Q: The target is a DUF6894 domain-containing protein from Hyphomicrobiales: MPRYFFHARVDGDLIPDREGFELRDADQAWRAATAVAVDLVEGESAGVALSIVIVVDDGAGNIVLEMPVSEAIASLDCPPRSN

The starting nanobody, numbered sequentially along its chain: QVQLVESGGGVVQPGRSLRLSCAASGSNFMLLRMGWYRQAPGKQRELVASIRVAVGRINYADSVKGRFTISRDNSKNTMYLQMNSLKPEDTAVYYCYARVLVVDDNGYIVRYNYWGQGTQVTVSS

Co-folded model of the target and the binder:
């Protein structure tokens, strides 16, 4: 089962995940990153999310996804499909 | 399992300083919310200071604001509490606390709470 590492980048400074988690595939990594983003900003003002990016890699040097927390939160509000 | 190990407690005179440390070790957990609680004899455990690392949110109890400073070294998974201008009212067992996120193989998060065993701080003449 692949292992994914969930780092938080805050204003360019990385908070590393040195241990990682075993997940079935990148779709589950995407779901986990979204859930982590929501948990990170729970109870905070909307502006706090602007400085945080969740970076997920596969431990082989490949970035699987980069998720700006502000964009993760915005996507959960079901934004309009047009523009 | 996550283990939290406190150190730095002791006996000091009023007005002096101590620095508490909490080293976190264990399996694959994200340590993004941590804090210090304290419990004096005959009282309920109370929050002293908390830190939400990625968000940068730090909270202090009113009774310690301006005197205590919480910080974290992410490279060492270690949290600190700098306690200045100590008063007899600060006498208590100080506990490290962490709320840890674990990601399961289906991509859902699970939250666990961990406590240290506590370190005694005594402020007396």

A: Nothing here is measured in a lab; every structure and every effect comes from a computer prediction of the interface.

Q: The first mutant is V55I in the binder's CDR2, where valine rests against target E44 and V48. How does it fare?

A: It ranks worse than the start, which remains the baseline. Isoleucine keeps the same partners, but binder L32 and A54 lose target L40. The extra bulk may unsettle neighboring contacts in this pose.

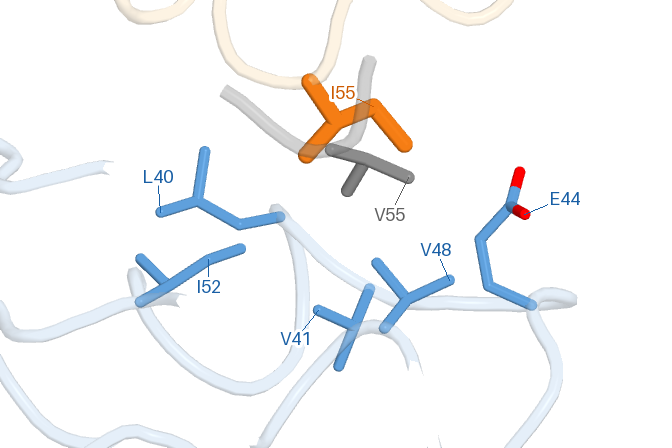
V55I near target E44 and V48, with the old side chain gray, the new one orange and target residues blue. The close-ups each come from a single predicted structure, whose polar contacts are dashed; the description keeps to bonds found in a majority of the models.

Q: What about V53F/R99G? Binder V53 in CDR2 touches target I15, and R99 in CDR3 forms a salt bridge with target D39.

A: This is expected to be a much weaker binder. F53 still meets I15, while glycine loses hold of the target. The missing charge pair is a plausible cause, though the larger ring could also contribute.

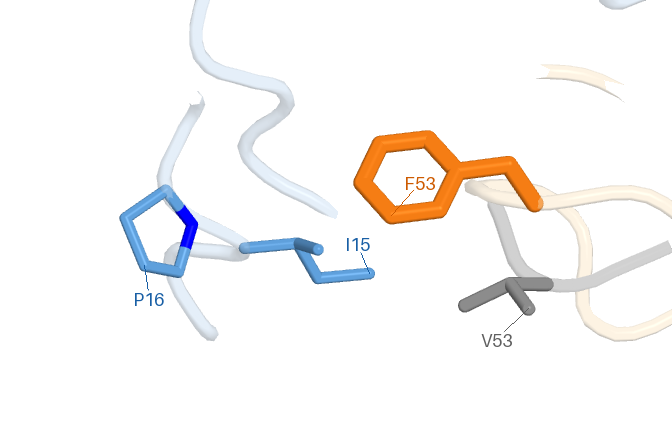
V53F beside target I15 and P16.

Q: L101R/D104I alters CDR3. Binder L101 lies against target D39, and D104 grazes target E22 and L23.

A: The predicted effect is strongly negative. No reliable bound arrangement emerges, so contacts cannot explain the result or separate the edits.

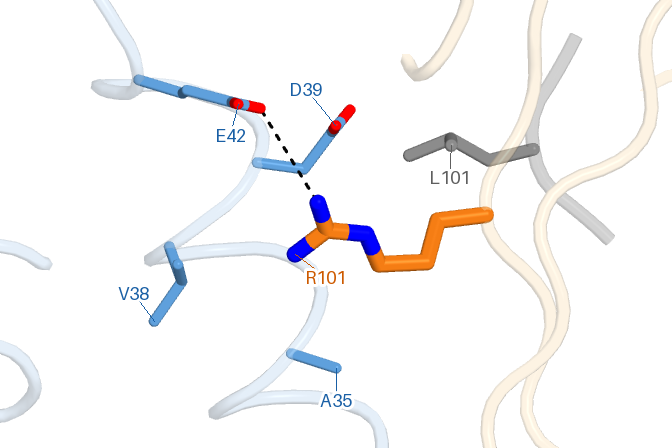
L101R with target A35, V38, D39 and E42.

Q: R99Y/G107W also changes CDR3. Binder R99 pairs with target D39, and G107 makes a backbone hydrogen bond with target A32.

A: It outperforms in silico and becomes the baseline. The nanobody settles into a different position, with Y99 only brushing D39. W107 lies against target M1 and R24 and hydrogen-bonds through its backbone to target Q28, while binder N28 gains target E22. The broad tryptophan ring may favor this seating, but this pair alone cannot assign credit.

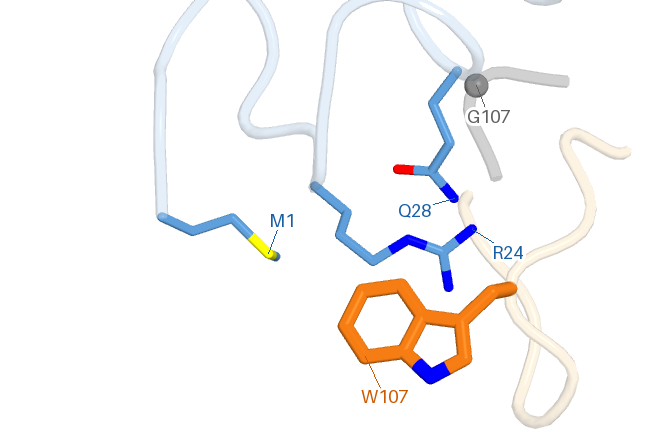
G107W by target M1, R24 and Q28, with the old binder overlaid on the new pose.

Q: And I109W? This CDR3 isoleucine now sits against R31 and A32 in a target helix.

A: The mutant ranks far worse. Tryptophan adds target L23, but binder L101 and V103 lose target F21, and W107 loses its bond to target Q28. The ring probably needs too much room and displaces the loop.

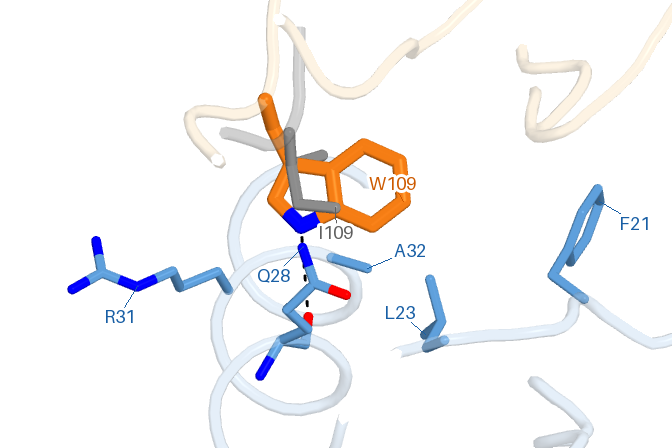
I109W among target F21, L23, R31 and A32.

Q: What does F29Y do in CDR1, where the binder's phenylalanine skims target G20 and F21?

A: The ranking is essentially unchanged, and the baseline stays. Tyrosine skims the same residues, so its hydroxyl seems to add little.

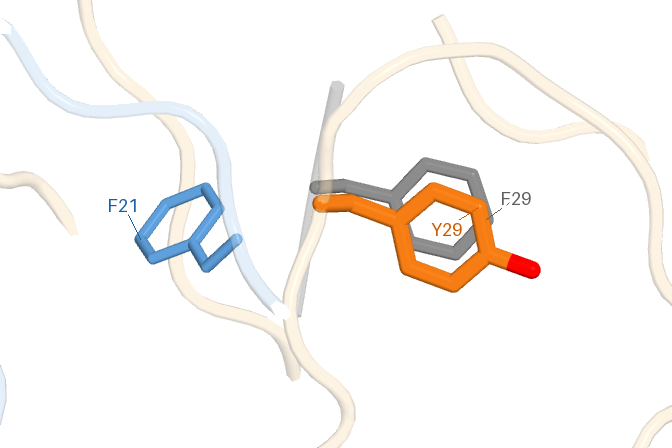
F29Y next to target F21.

Q: Consider R33Y/I109H. Binder R33 in CDR1 forms salt bridges with target D39 and E42, while I109 contacts target R31 and A32.

A: It underperforms in silico. Neither new side chain keeps a lasting contact. More polar histidine may suit the helix surface less well than isoleucine, but the lost salt bridges cannot be ruled out.

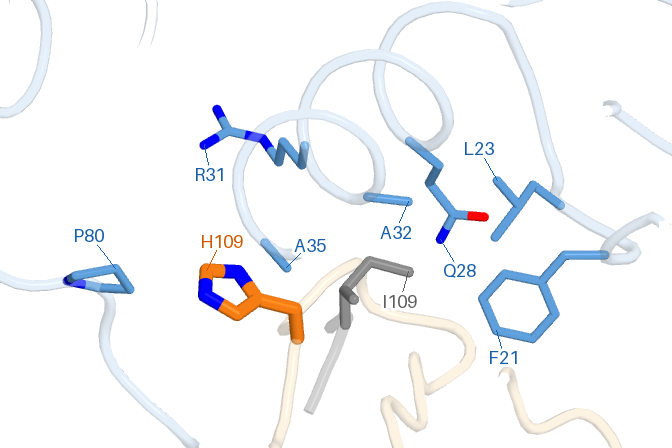
I109H near target Q28, R31 and A32.

Q: How does V55I fare on the present baseline, where binder V55 touches target L40?

A: The predicted effect is neutral, so it is not kept. Isoleucine reaches target V10, L40, E44 and I52. This pose apparently has room for an edit that the starting pose disfavored.

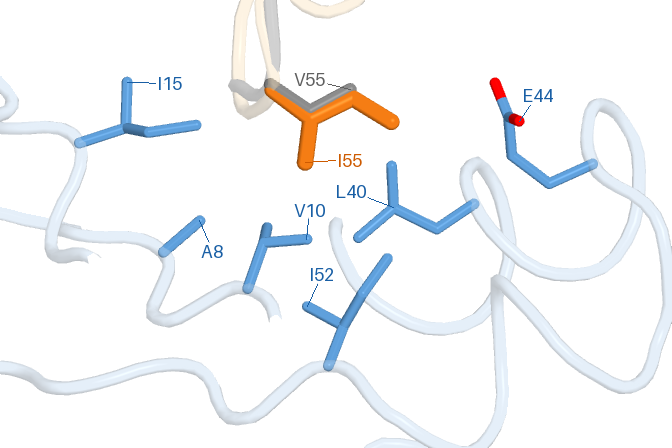
V55I among target V10, L40, E44 and I52.

Q: Next is A54V/V102I. Binder A54 in CDR2 lightly touches target A8, I15, V36 and L40, and V102 in CDR3 grazes target F21.

A: It ranks level with the baseline, which stands. V54 makes firmer contact with target V36, while I102 stays marginal. The added nonpolar bulk seems to fit without a clear benefit.

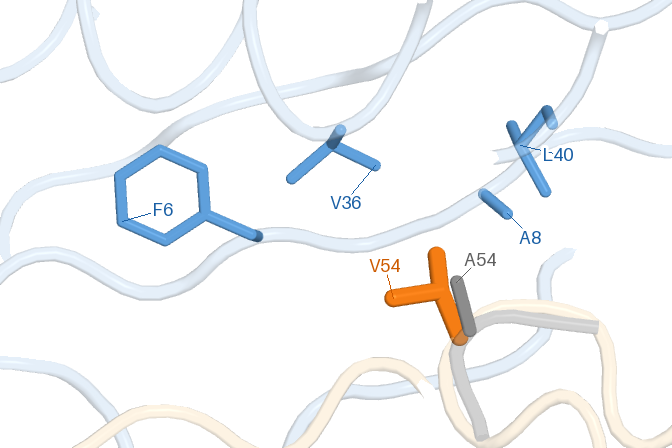
A54V beside target A8, V36 and L40.

Q: What about N28A/F29W/L32K/V55M? In CDR1, binder N28 touches target F21 and hydrogen-bonds to the backbone of E22, F29 skims target G20 and F21, and L32 meets target V36 and D39. V55 contacts target L40.

A: A much weaker binder is expected. The nanobody moves, A28 loses the hydrogen bond, and W29 reaches target F21, L23 and A32. K32 lies along target A35, V36 and D39, and M55 meets target L40 and I52. Binder L101 and V103 lose F21, so W29 may be crowding out CDR3, though no edit is isolated.

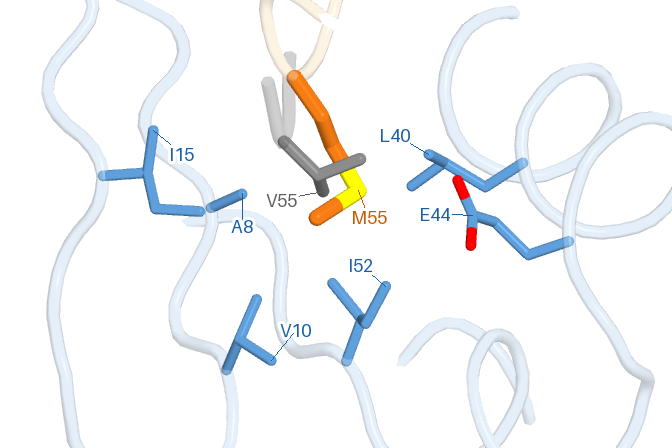
V55M near target V10, L40 and I52.

Q: Y99R restores the binder's original arginine, where tyrosine only brushes target D39. What happens?

A: The predicted effect is positive, making this the baseline. R99 forms salt bridges with target D39 and E42, and binder R33 gains hydrogen bonds to their backbones. A positive charge probably suits this acidic patch. G107W is now the only difference from the start, so it accounts for the net gain.

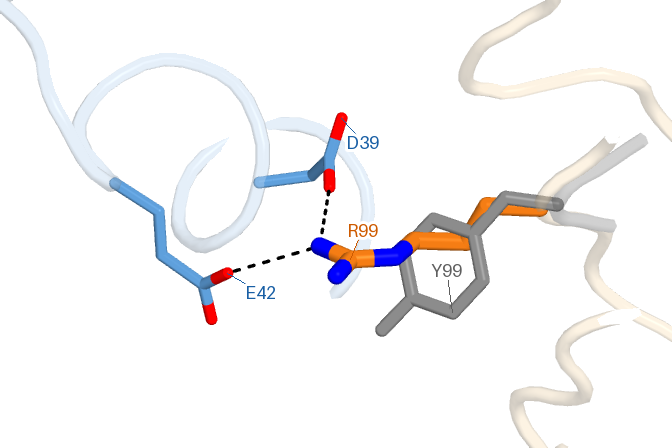
Y99R facing target D39 and E42.

Q: Now take F29Y/R52Q/V55I/W107G. Binder F29 skims target G20 and F21, and V55 touches target V10, L40 and I52. R52 in CDR2 pairs with target E44 and bonds to the backbones of D39 and E42. W107 contacts target M1, R24 and Q28.

A: There is no appreciable change in rank, and nothing is carried forward. Y29 stays peripheral, Q52 hydrogen-bonds to target D39, and I55 meets target I15, L40 and I52. G107 retains the backbone bond to target Q28, suggesting that this combination can hold the loop without tryptophan.

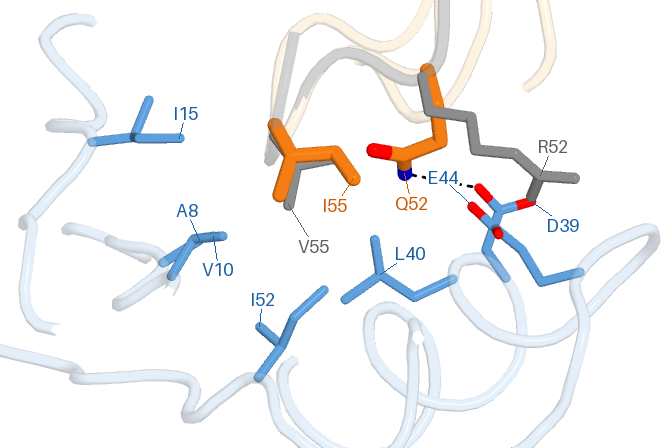
V55I and R52Q near target I15, D39, L40 and I52.

Q: R33E reverses a charge. Binder R33 has salt bridges and hydrogen bonds with target D39 and E42. What is the effect?

A: It performs about equally in silico, leaving the baseline in place. E33 has no persistent partner, while binder V103 and I109 gain target Q28. R33 thus appears dispensable here, which casts suspicion on I109H in the earlier R33Y/I109H pair.

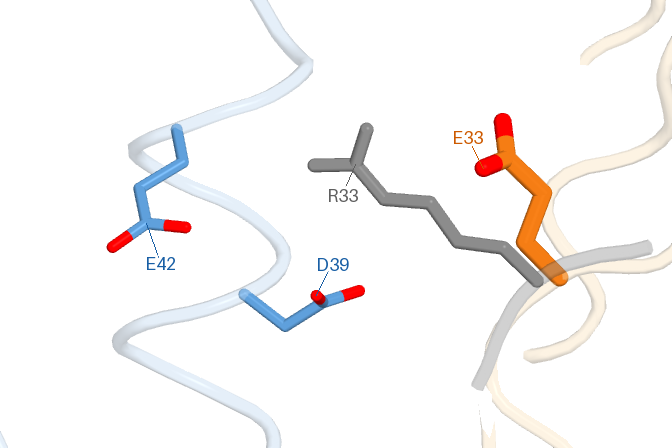
R33E opposite target D39 and E42.

Q: And F29Y/R33V/R52Q/W107D? Binder F29 skims target G20 and F21, R33 and R52 engage target D39 and E42, R52 also pairs with target E44, and W107 contacts target M1, R24 and Q28.

A: The predicted effect is negligible, so the baseline holds. Y29, V33 and Q52 make only glancing contacts. D107 keeps the bond to target Q28 and forms a salt bridge with target R24, and binder framework R72 pairs with target E19. These gains may offset the losses.

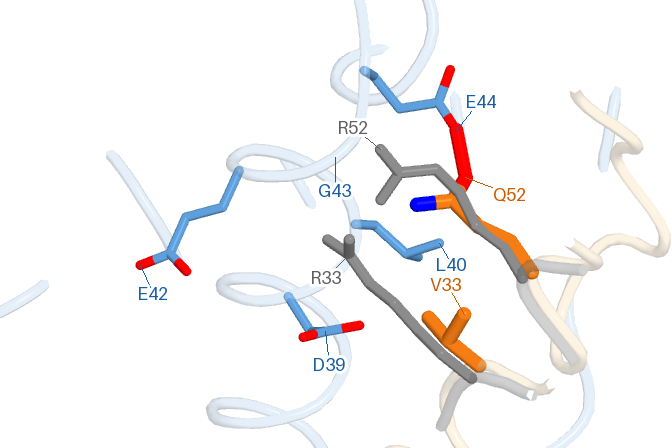
R52Q and R33V by target D39, E42 and E44.

Q: F29Y/A54V/V55I/G56A mainly alters CDR2. Binder F29 skims target G20 and F21, A54 grazes target A8, I15, V36 and L40, V55 meets target V10, L40 and I52, and G56 has no regular partner.

A: It is expected to be a stronger binder, and all four edits enter the baseline. V54 rests against target V36, I55 meets target V10 and L40, A56 brushes target I15, and Y29 stays peripheral. Binder R72 also pairs with target E19. The first three edits appeared in neutral mutants, so the gain may come from their combination or from alanine stiffening the loop; G56A is never tried alone.

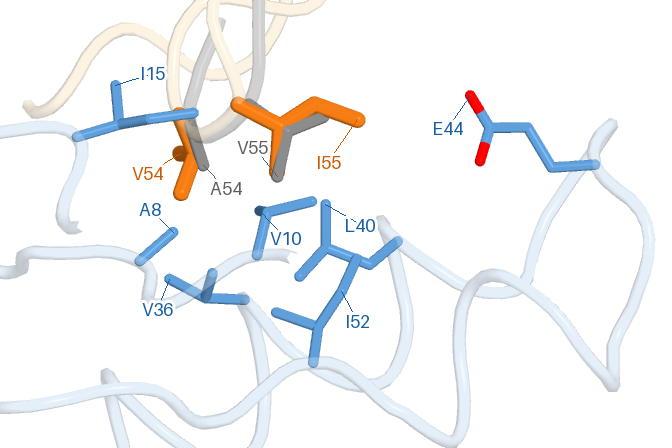
V55I and A54V against target V10, V36 and L40.

Q: What of Y29S/R99P? Binder Y29 lightly touches target G20 and F21, and R99 forms salt bridges with target D39 and E42.

A: It ranks worse and is dropped. S29 keeps the light contacts, but P99 loses both bridges, and binder R33 loses its bonds to the target backbone. Position 99 is the likelier cause, through lost charge or proline's backbone constraint.

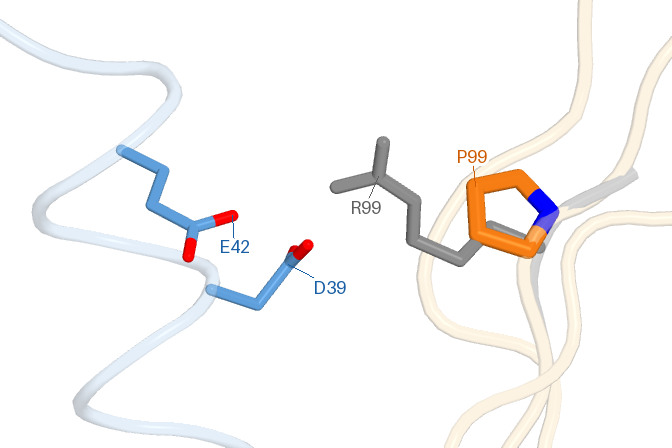
R99P near target D39 and E42.

Q: Which design ranks best overall?

A: The one carrying F29Y/A54V/V55I/G56A/G107W, which ranks far better than the start and has a confidently predicted interface.

Its sequence is: QVQLVESGGGVVQPGRSLRLSCAASGSNYMLLRMGWYRQAPGKQRELVASIRVVIARINYADSVKGRFTISRDNSKNTMYLQMNSLKPEDTAVYYCYARVLVVDDNWYIVRYNYWGQGTQVTVSS

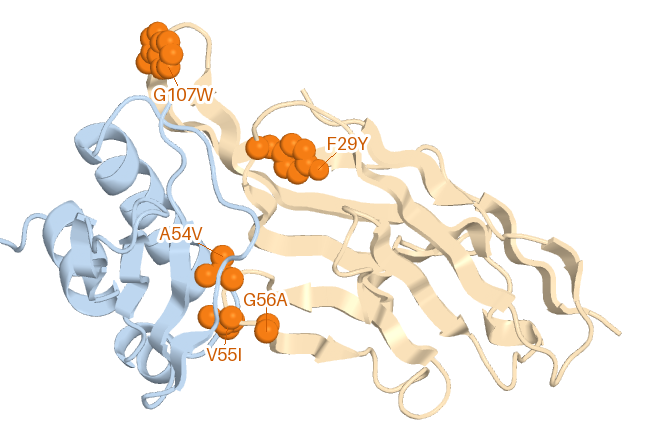
The whole final complex, with the target pale blue, the binder pale orange and side chains that differ from the start as orange spheres.

Q: What does this target want from a binder?

A: The predictions favor nonpolar contact across target F21, A32, V36 and L40, with positive charge beside target D39 and E42. Binder M30, L32, L101, V103 and I109 supply much of that nonpolar surface, joined by modestly enlarged aliphatic side chains at 54 and 55. Arginine is preferred at binder 99, whereas R33 and R52 look replaceable. Binder R111 also faces the acidic patch but is never varied.

At binder 107, tryptophan against target M1 and R24 is favored, although glycine and aspartate are tolerated in combinations that keep the backbone bond to target Q28.

The predictions argue against tryptophan at binder 109 and, less directly, against histidine there or the L101R/D104I pair. Above all, they disfavor changes that pull CDR3 away from target F21, even when the new side chain gains contacts of its own.